Q: The target is N-terminal EF-hand calcium-binding protein 1-like, from Clupeocephala.

Target sequence: LFHSLFDILYDGKLSFEEFKAYFADGILTTDELRELFYSIDGRQTNNLDTDKLSDYFSQHLGEYLDVLSALEKLNVAVLKAMDKTKEEYQGSSVLGQFVTRFMLRETSSQLLSLQMSLQCAMEAVEVQSSTTPSGSSEKPEETKNGF

Starting minibinder: MKEHFLFIMLLIRKAALNAESIEEQIEIAKEALKYLDKFDDGGDPELKEMRENKKEQYKPRLKFLEENR

Structure prediction before any mutation:
């Protein structure tokens, strides 16, 4: 992945081998990945433009495009808060220090809860894909655990 | 475009997560910052904010990695 990244950023294109290295999920076969790769770029040139690949992803991301944008904003907010804490904690009042410690723990707890909910969903999807790729009914959505 | 920017950031992230050494992590962070410096946000304020936010993530990460090599 490391060496592939430099080439991709330089020329804005992926070969099939680079695509496979980034996107193999252990569920699709190499032949299925090849079919997907060439279906995105109908020219069959073994040089998939990252613009076309990103367009394909954005058309099929559904709610996850919004999730990616929100994750970016969340990352910035958390990093800013942590930088502020690093700079200001020792000089803060007793109350200021207490609130800071409380919010660090609360933020960490909420992030952990969200990650655990996503992990459960990921495991359910992987089980469905591994056991019955064509005939599986969706599982009931009776459990909405998480935050 | 936002979608292309987010997609490239995702590729960079996947490379970083699969890096096998601190030296690879350093080079990926350098390439990320290089891409971010060259990225044309086209005057879109949301893209400009996203670009600057990513720079502020990778700059201290690179500094940390270089100091702990």
């Amino acid at each position: 992945l490391f060496h592939s990244l430099f080439d991709i950023l330089y020329d804005g294109k992926l070969s099939f081998e680079e695509f496979k290295a980034y996107f193999a999920d252990g569920i699709l076969t190499t032949d299925e990945l090849r079919e997907l790769f060439y279906s995105i770029d109908g020219r069959q040139t073994n040089n998939l433009d990252t613009d076309k690949l990103s367009d394909y992803f954005s058309q099929h991301l559904g709610e996850y495009l919004d999730v990616l944008s929100a994750l970016e904003k969340l990352n910035v907010a958390v990093l800013k808060a942590m930088d502020k804490t690093k700079e200001e904690y020792q000089g803060s009042s007793v109350l200021g220090q207490f609130v800071t410690r409380f919010m660090l723990r609360e933020t960490s707890s909420q992030l952990l809860s969200l990650q655990m909910s996503l992990q459960c969903a990921m495991e359910a999807v992987e089980v469905q894909s591994s056991t019955t790729p064509s005939g599986s009914s969706e599982k009931p959505e009776e459990t909405k655990n998480g935050f | 475009m936002k979608e292309h920017f987010l997609f490239i950031m995702l590729l960079i992230r996947k490379a970083a997560l699969n890096a096998e050494s601190i030296e690879e992590q350093i080079e990926i962070a350098k390439e990320a910052l290089k891409y971010l410096d060259k990225f044309d946000d086209g005057g879109d304020p949301e893209l400009k904010e996203m670009r600057e936010n990513k720079k502020e993530q990778y700059k201290p990460r690179l500094k940390f990695l270089e100091e702990n090599r």

A: Every structure and binding effect here is computed, and none is measured.

Q: In the first trial, is changing the binder's phenylalanine 7 to tyrosine and leucine 11 to glutamate likely to strengthen binding?

A: No, it probably weakens it. In the starting design, Phe7 rests against the target's Phe23, Leu53, Ser54 and Phe57, and Leu11 against its Tyr22 and Phe23. The variant has no reliable pose. A hydroxyl and a charge may be costly on this oily surface, though their effects cannot be separated.

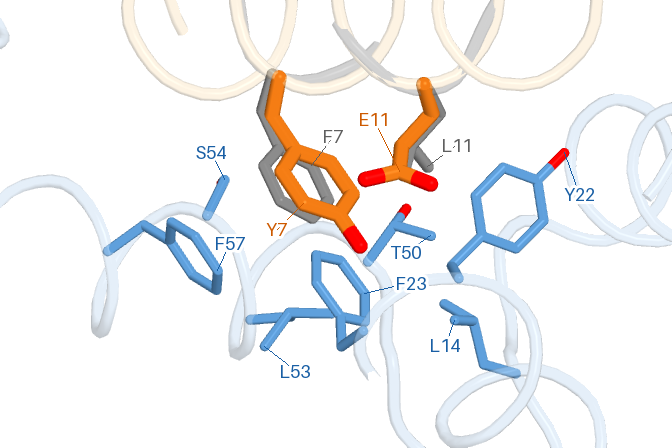
Tyrosine 7 and glutamate 11 overlaid on the starting pose near target Tyr22, Phe23 and Phe57, with old side chains gray, new ones orange and target residues blue. These views use one predicted model apiece and draw its polar contacts as dashes; the description keeps to bonds found in a majority of the models.

Q: Does changing methionine 50 to histidine and proline 60 to leucine reduce predicted binding?

A: No, it increases it greatly, and this design becomes the parent for further changes. Neither old residue holds a steady target contact. His50 meets the target's Ser69 and hydrogen-bonds to its Glu72, while Leu60 lies against its Leu79, Lys80 and Asp83. Replacing proline may also steady the binder's third helix. Either change, or both, could account for the gain.

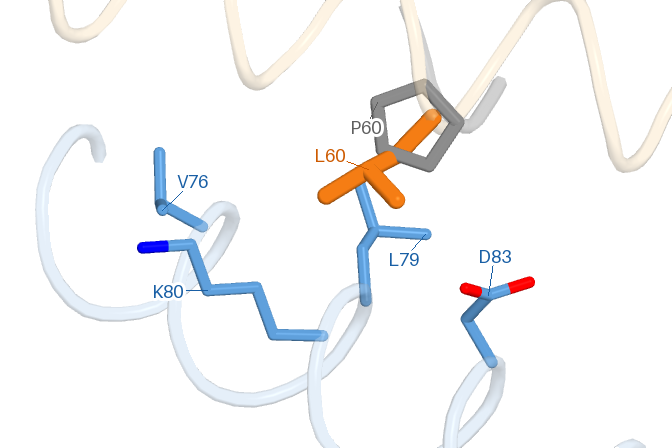
Proline 60 to leucine, beside target Leu79, Lys80 and Asp83.

Q: Up, down or flat: how does alanine 15 to isoleucine affect modelled binding?

A: Down, sharply. Ala15 sits against the target's Leu5. With isoleucine the binder docks differently, placing that side chain on the target's Ser54, Phe57, Ser58 and Leu61. The original site may be too tight for a branched residue.

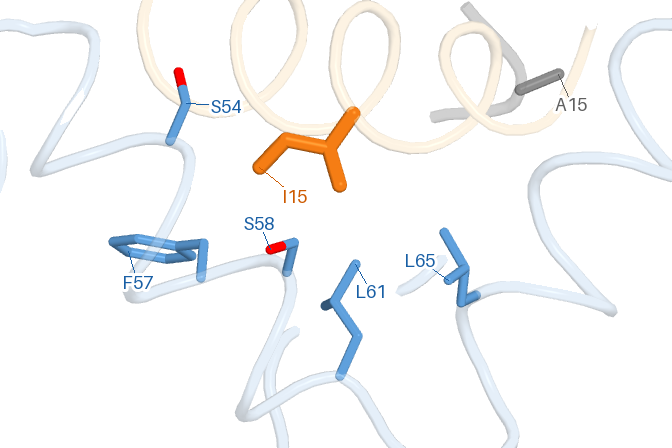
Alanine 15 to isoleucine, with target Ser54, Phe57, Ser58 and Leu61 around the new pose.

Q: Are isoleucine 28 to threonine and phenylalanine 64 to threonine likely to strengthen binding?

A: No, they probably weaken it severely. The parent's Ile28 touches the target's Phe2, and its Phe64 covers the target's Leu79, Met82 and Asp83. The variant finds no dependable placement, perhaps because small, polar threonines strip hydrophobic surface from two patches at once.

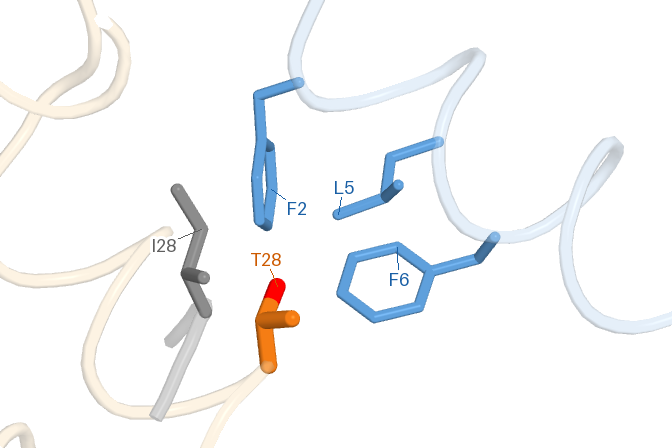
Isoleucine 28 to threonine, overlaid on the parent's pose near target Phe2, Leu5 and Phe6.

Q: Do glutamate 49 to aspartate and phenylalanine 64 to glutamate reduce predicted binding?

A: Yes, by a wide margin. The binder's Glu49 forms a salt bridge with the target's Lys73, which the shorter aspartate only grazes. Glu64 keeps none of the ring's contacts, plausibly because a carboxylate suits neither the target's oily Leu79 and Met82 nor its acidic Asp83.

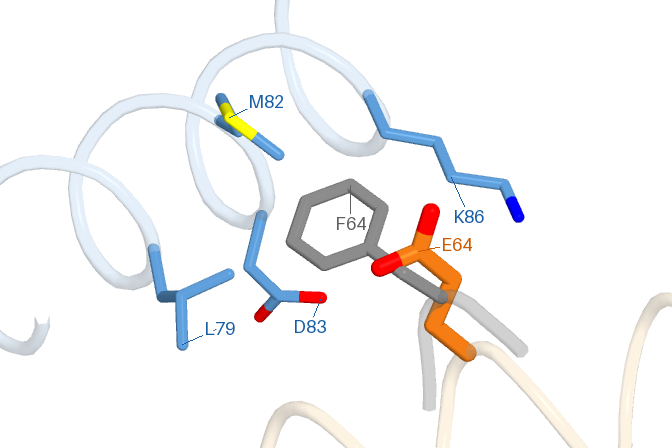
Phenylalanine 64 to glutamate, beside target Leu79, Met82 and Asp83.

Q: Up, down or flat: what is expected of lysine 54 to glutamine?

A: Up, and this becomes the parent. The binder's Lys54 only leans against the target's Glu72, whereas Gln54 hydrogen-bonds to it. A well-placed amide may serve better here than a flexible positive charge. Elsewhere, the binder's His4 and Ile8 gain contacts with the target's Thr50, while Glu49 loses its salt bridge.

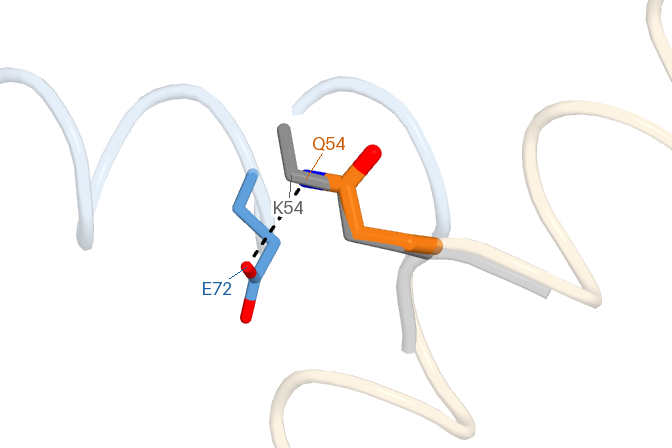
Lysine 54 to glutamine, beside target Glu72.

Q: Is phenylalanine 7 to leucine likely to strengthen binding?

A: No, it is probably neutral, so the parent stays. Leu7 keeps the target's Leu53 and Ser54 but no longer reaches its Phe23 or Phe57. A smaller hydrophobic side chain apparently suffices.

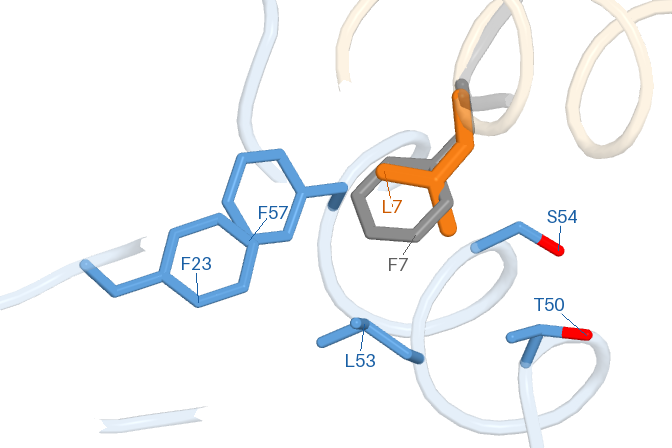
Phenylalanine 7 to leucine, among target Phe23, Leu53, Ser54 and Phe57.

Q: Do alanine 15 to glycine and isoleucine 28 to phenylalanine reduce modelled binding?

A: Yes, drastically. In the parent, Ala15 touches the target's Leu1 and Leu5, and Ile28 its Phe2 and Leu5. The variant binds in another orientation, with Gly15 making no lasting contact and Phe28 on the target's Glu72, Lys73 and Val76. Glycine may loosen the first helix, or the ring may crowd the original site.

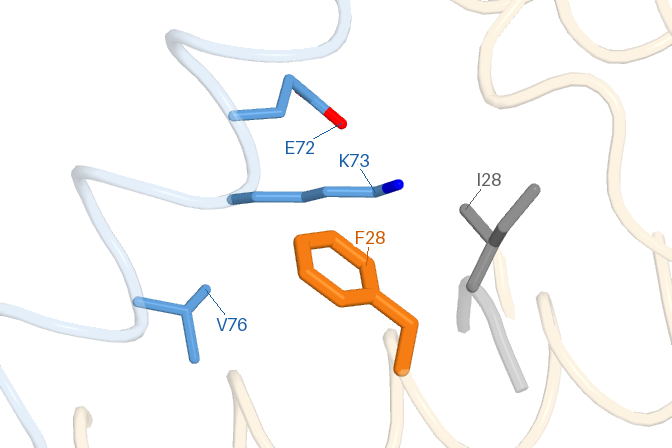
Isoleucine 28 to phenylalanine, with target Glu72, Lys73 and Val76 around the new pose.

Q: Up, down or flat: what is predicted for alanine 15 to threonine with glutamate 27 to arginine?

A: Down. The binder shifts, and Thr15 leaves the target's Leu1 and Leu5 to hydrogen-bond with its Ser54 and touch its Phe57 and Ser58. Arg27 loses the contact that Glu27 makes with the target's Phe2. The new hydrogen bond seemingly cannot repay the lost packing.

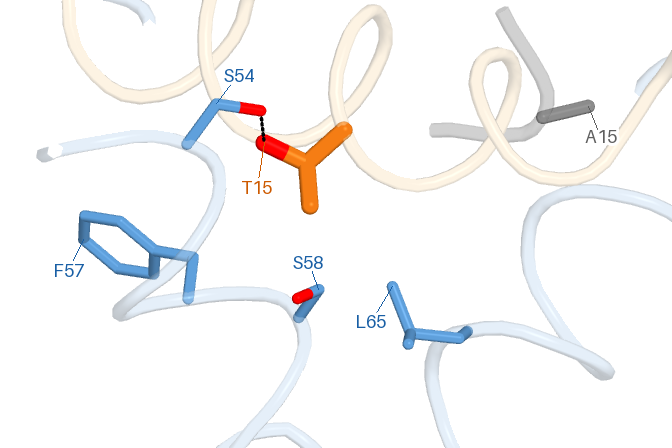
Alanine 15 to threonine, with target Ser54, Phe57 and Ser58 around the new pose.

Q: Is phenylalanine 7 to leucine, paired with alanine 15 to threonine, likely to strengthen binding?

A: No, it probably weakens it greatly. No trustworthy pose emerges to replace the parent's packing at these first-helix positions. Since Leu7 alone is tolerated, suspicion falls on Thr15 or the combination.

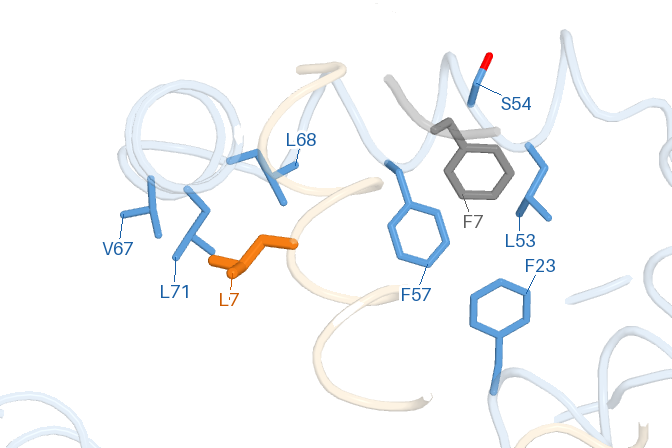
Phenylalanine 7 to leucine, overlaid on the parent's pose near target Phe23, Leu53 and Phe57.

Q: Do leucine 11 to lysine and phenylalanine 64 to tyrosine reduce predicted binding?

A: Yes, heavily, and the binder's placement becomes uncertain. Lysine would put a charge where Leu11 meets the target's Tyr22 and Phe23, and tyrosine would add a hydroxyl near its Leu79 and Met82. Both charges tried at position 11 accompany losses, but neither appears alone.

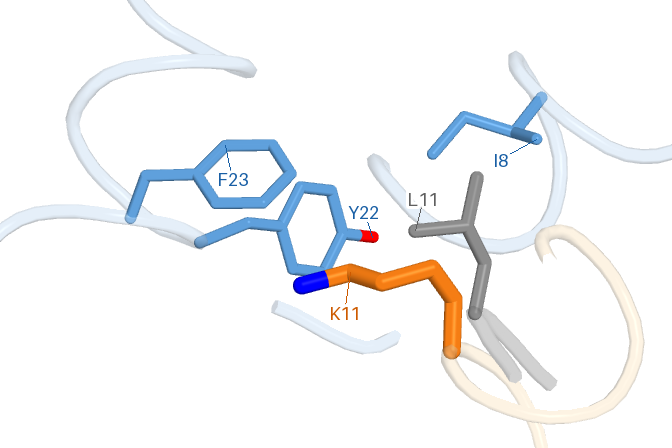
Leucine 11 to lysine, near target Ile8, Tyr22 and Phe23.

Q: Up, down or flat: how do histidine 4 to asparagine and histidine 50 to methionine affect computed binding?

A: Far down. The binder's His4 hydrogen-bonds to the target's Thr50 and Asp51, while Asn4 engages only its Ser54. Restoring Met50 removes a hydrogen bond to the target's Glu72, and the binder's Asn53 lets go of that glutamate too. Weakened polar anchors on both helices could explain the drop.

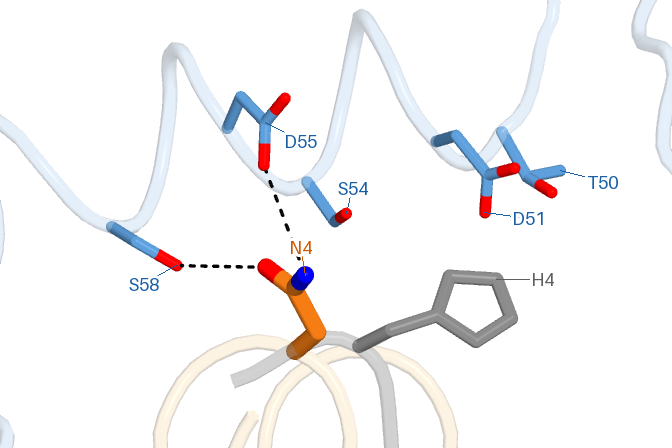
Histidine 4 to asparagine, near target Thr50, Asp51 and Ser54.

Q: Is alanine 15 to threonine, by itself, likely to strengthen binding?

A: No, it probably weakens it markedly. Thr15 again trades the target's Leu1 and Leu5 for its Ser54, Phe57 and Ser58 in a different pose. Like isoleucine, threonine branches close to the backbone and may not fit. The contacts do not explain why the loss is milder alongside Arg27.

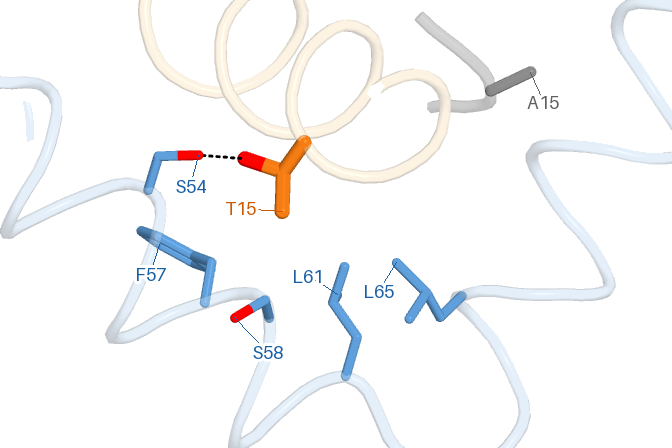
Alanine 15 to threonine, with target Ser54, Phe57, Ser58 and Leu61 around the new pose.

Q: Do leucine 10 to glutamine and glutamate 24 to glutamine reduce modelled binding?

A: No, binding holds, and the parent is kept. Gln10 settles against the target's Leu68, which Leu10 only brushes. Gln24 touches the target's Phe2 just as Glu24 does, suggesting that this contact needs no charge.

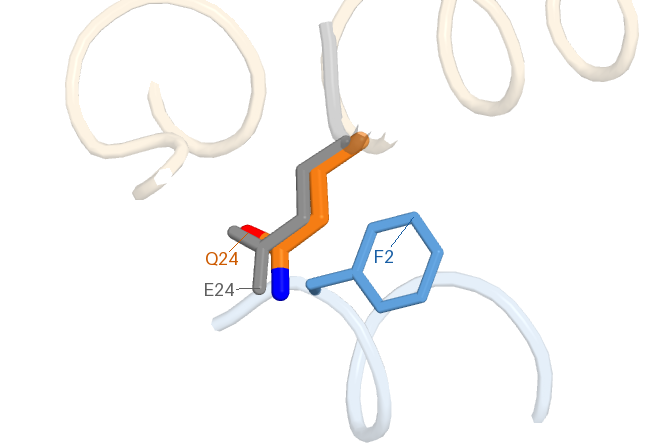
Glutamate 24 to glutamine, beside target Phe2.

Q: Up, down or flat: what is expected of glutamate 56 to tryptophan?

A: Down, steeply. The binder's Glu56 touches the target's Val76 and forms a salt bridge with its Lys80. Tryptophan spreads over Val76, Leu79 and Lys80 but cannot pair with the charge, and the binder's Leu60 loses touch with Lys80. The added bulk seems a poor trade for the salt bridge.

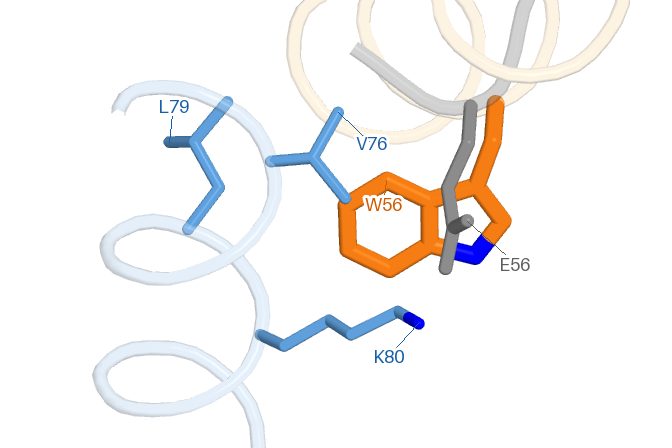
Glutamate 56 to tryptophan, beside target Val76, Leu79 and Lys80.

Q: Are phenylalanine 7 to histidine and asparagine 18 to glutamate likely to strengthen binding?

A: No, they probably weaken it a great deal. His7 retains the target's Leu53, Ser54 and Phe57 but loses its Phe23, and Glu18 gives up Asn18's contact with the target's Leu1. Leucine at position 7 also loses Phe23, without apparent cost, so histidine's polarity or the change at 18 is the likelier cause.

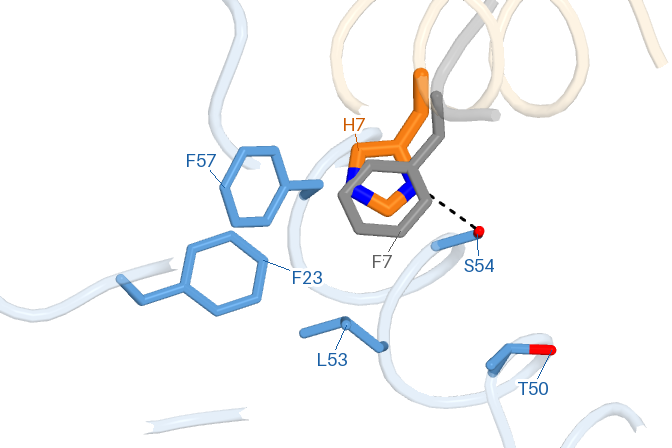
Phenylalanine 7 to histidine, among target Phe23, Leu53, Ser54 and Phe57.

Q: Which design comes out best?

A: The one carrying methionine 50 to histidine, proline 60 to leucine and lysine 54 to glutamine. It is predicted to bind far better than the starting design, with a confidently modelled interface.

Final sequence: MKEHFLFIMLLIRKAALNAESIEEQIEIAKEALKYLDKFDDGGDPELKEHRENQKEQYKLRLKFLEENR

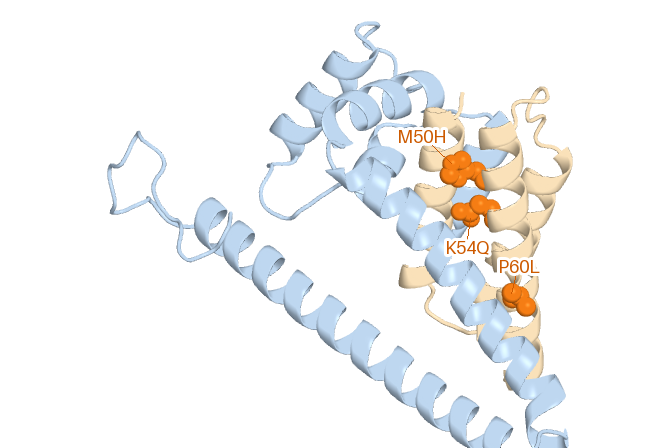
The final complex, target pale blue and binder pale orange, with side chains that differ from the start as orange spheres.

Q: What does this target want from a binder?

A: On the binder's first helix, the predictions favor phenylalanine or leucine at 7, leucine at 11 and a small alanine at 15, facing the target's hydrophobic surface around Leu5, Phe23 and Leu53. His4 adds hydrogen bonds to the target's Thr50 and Asp51, and the second helix's Ile28 covers its Phe2 and Leu5.

On the third helix, they favor hydrogen-bonding residues, His50, Asn53 and Gln54, around the target's Glu72, and an acidic Glu56 opposite its Lys80. The binder's hydrophobic Leu60 and Phe64 then cover the stretch around the target's Leu79.

They disfavor branched side chains at binder position 15 and tryptophan at 56. Polar or charged replacements at 7, 11 and 64 also look best avoided, though that evidence comes only from paired changes.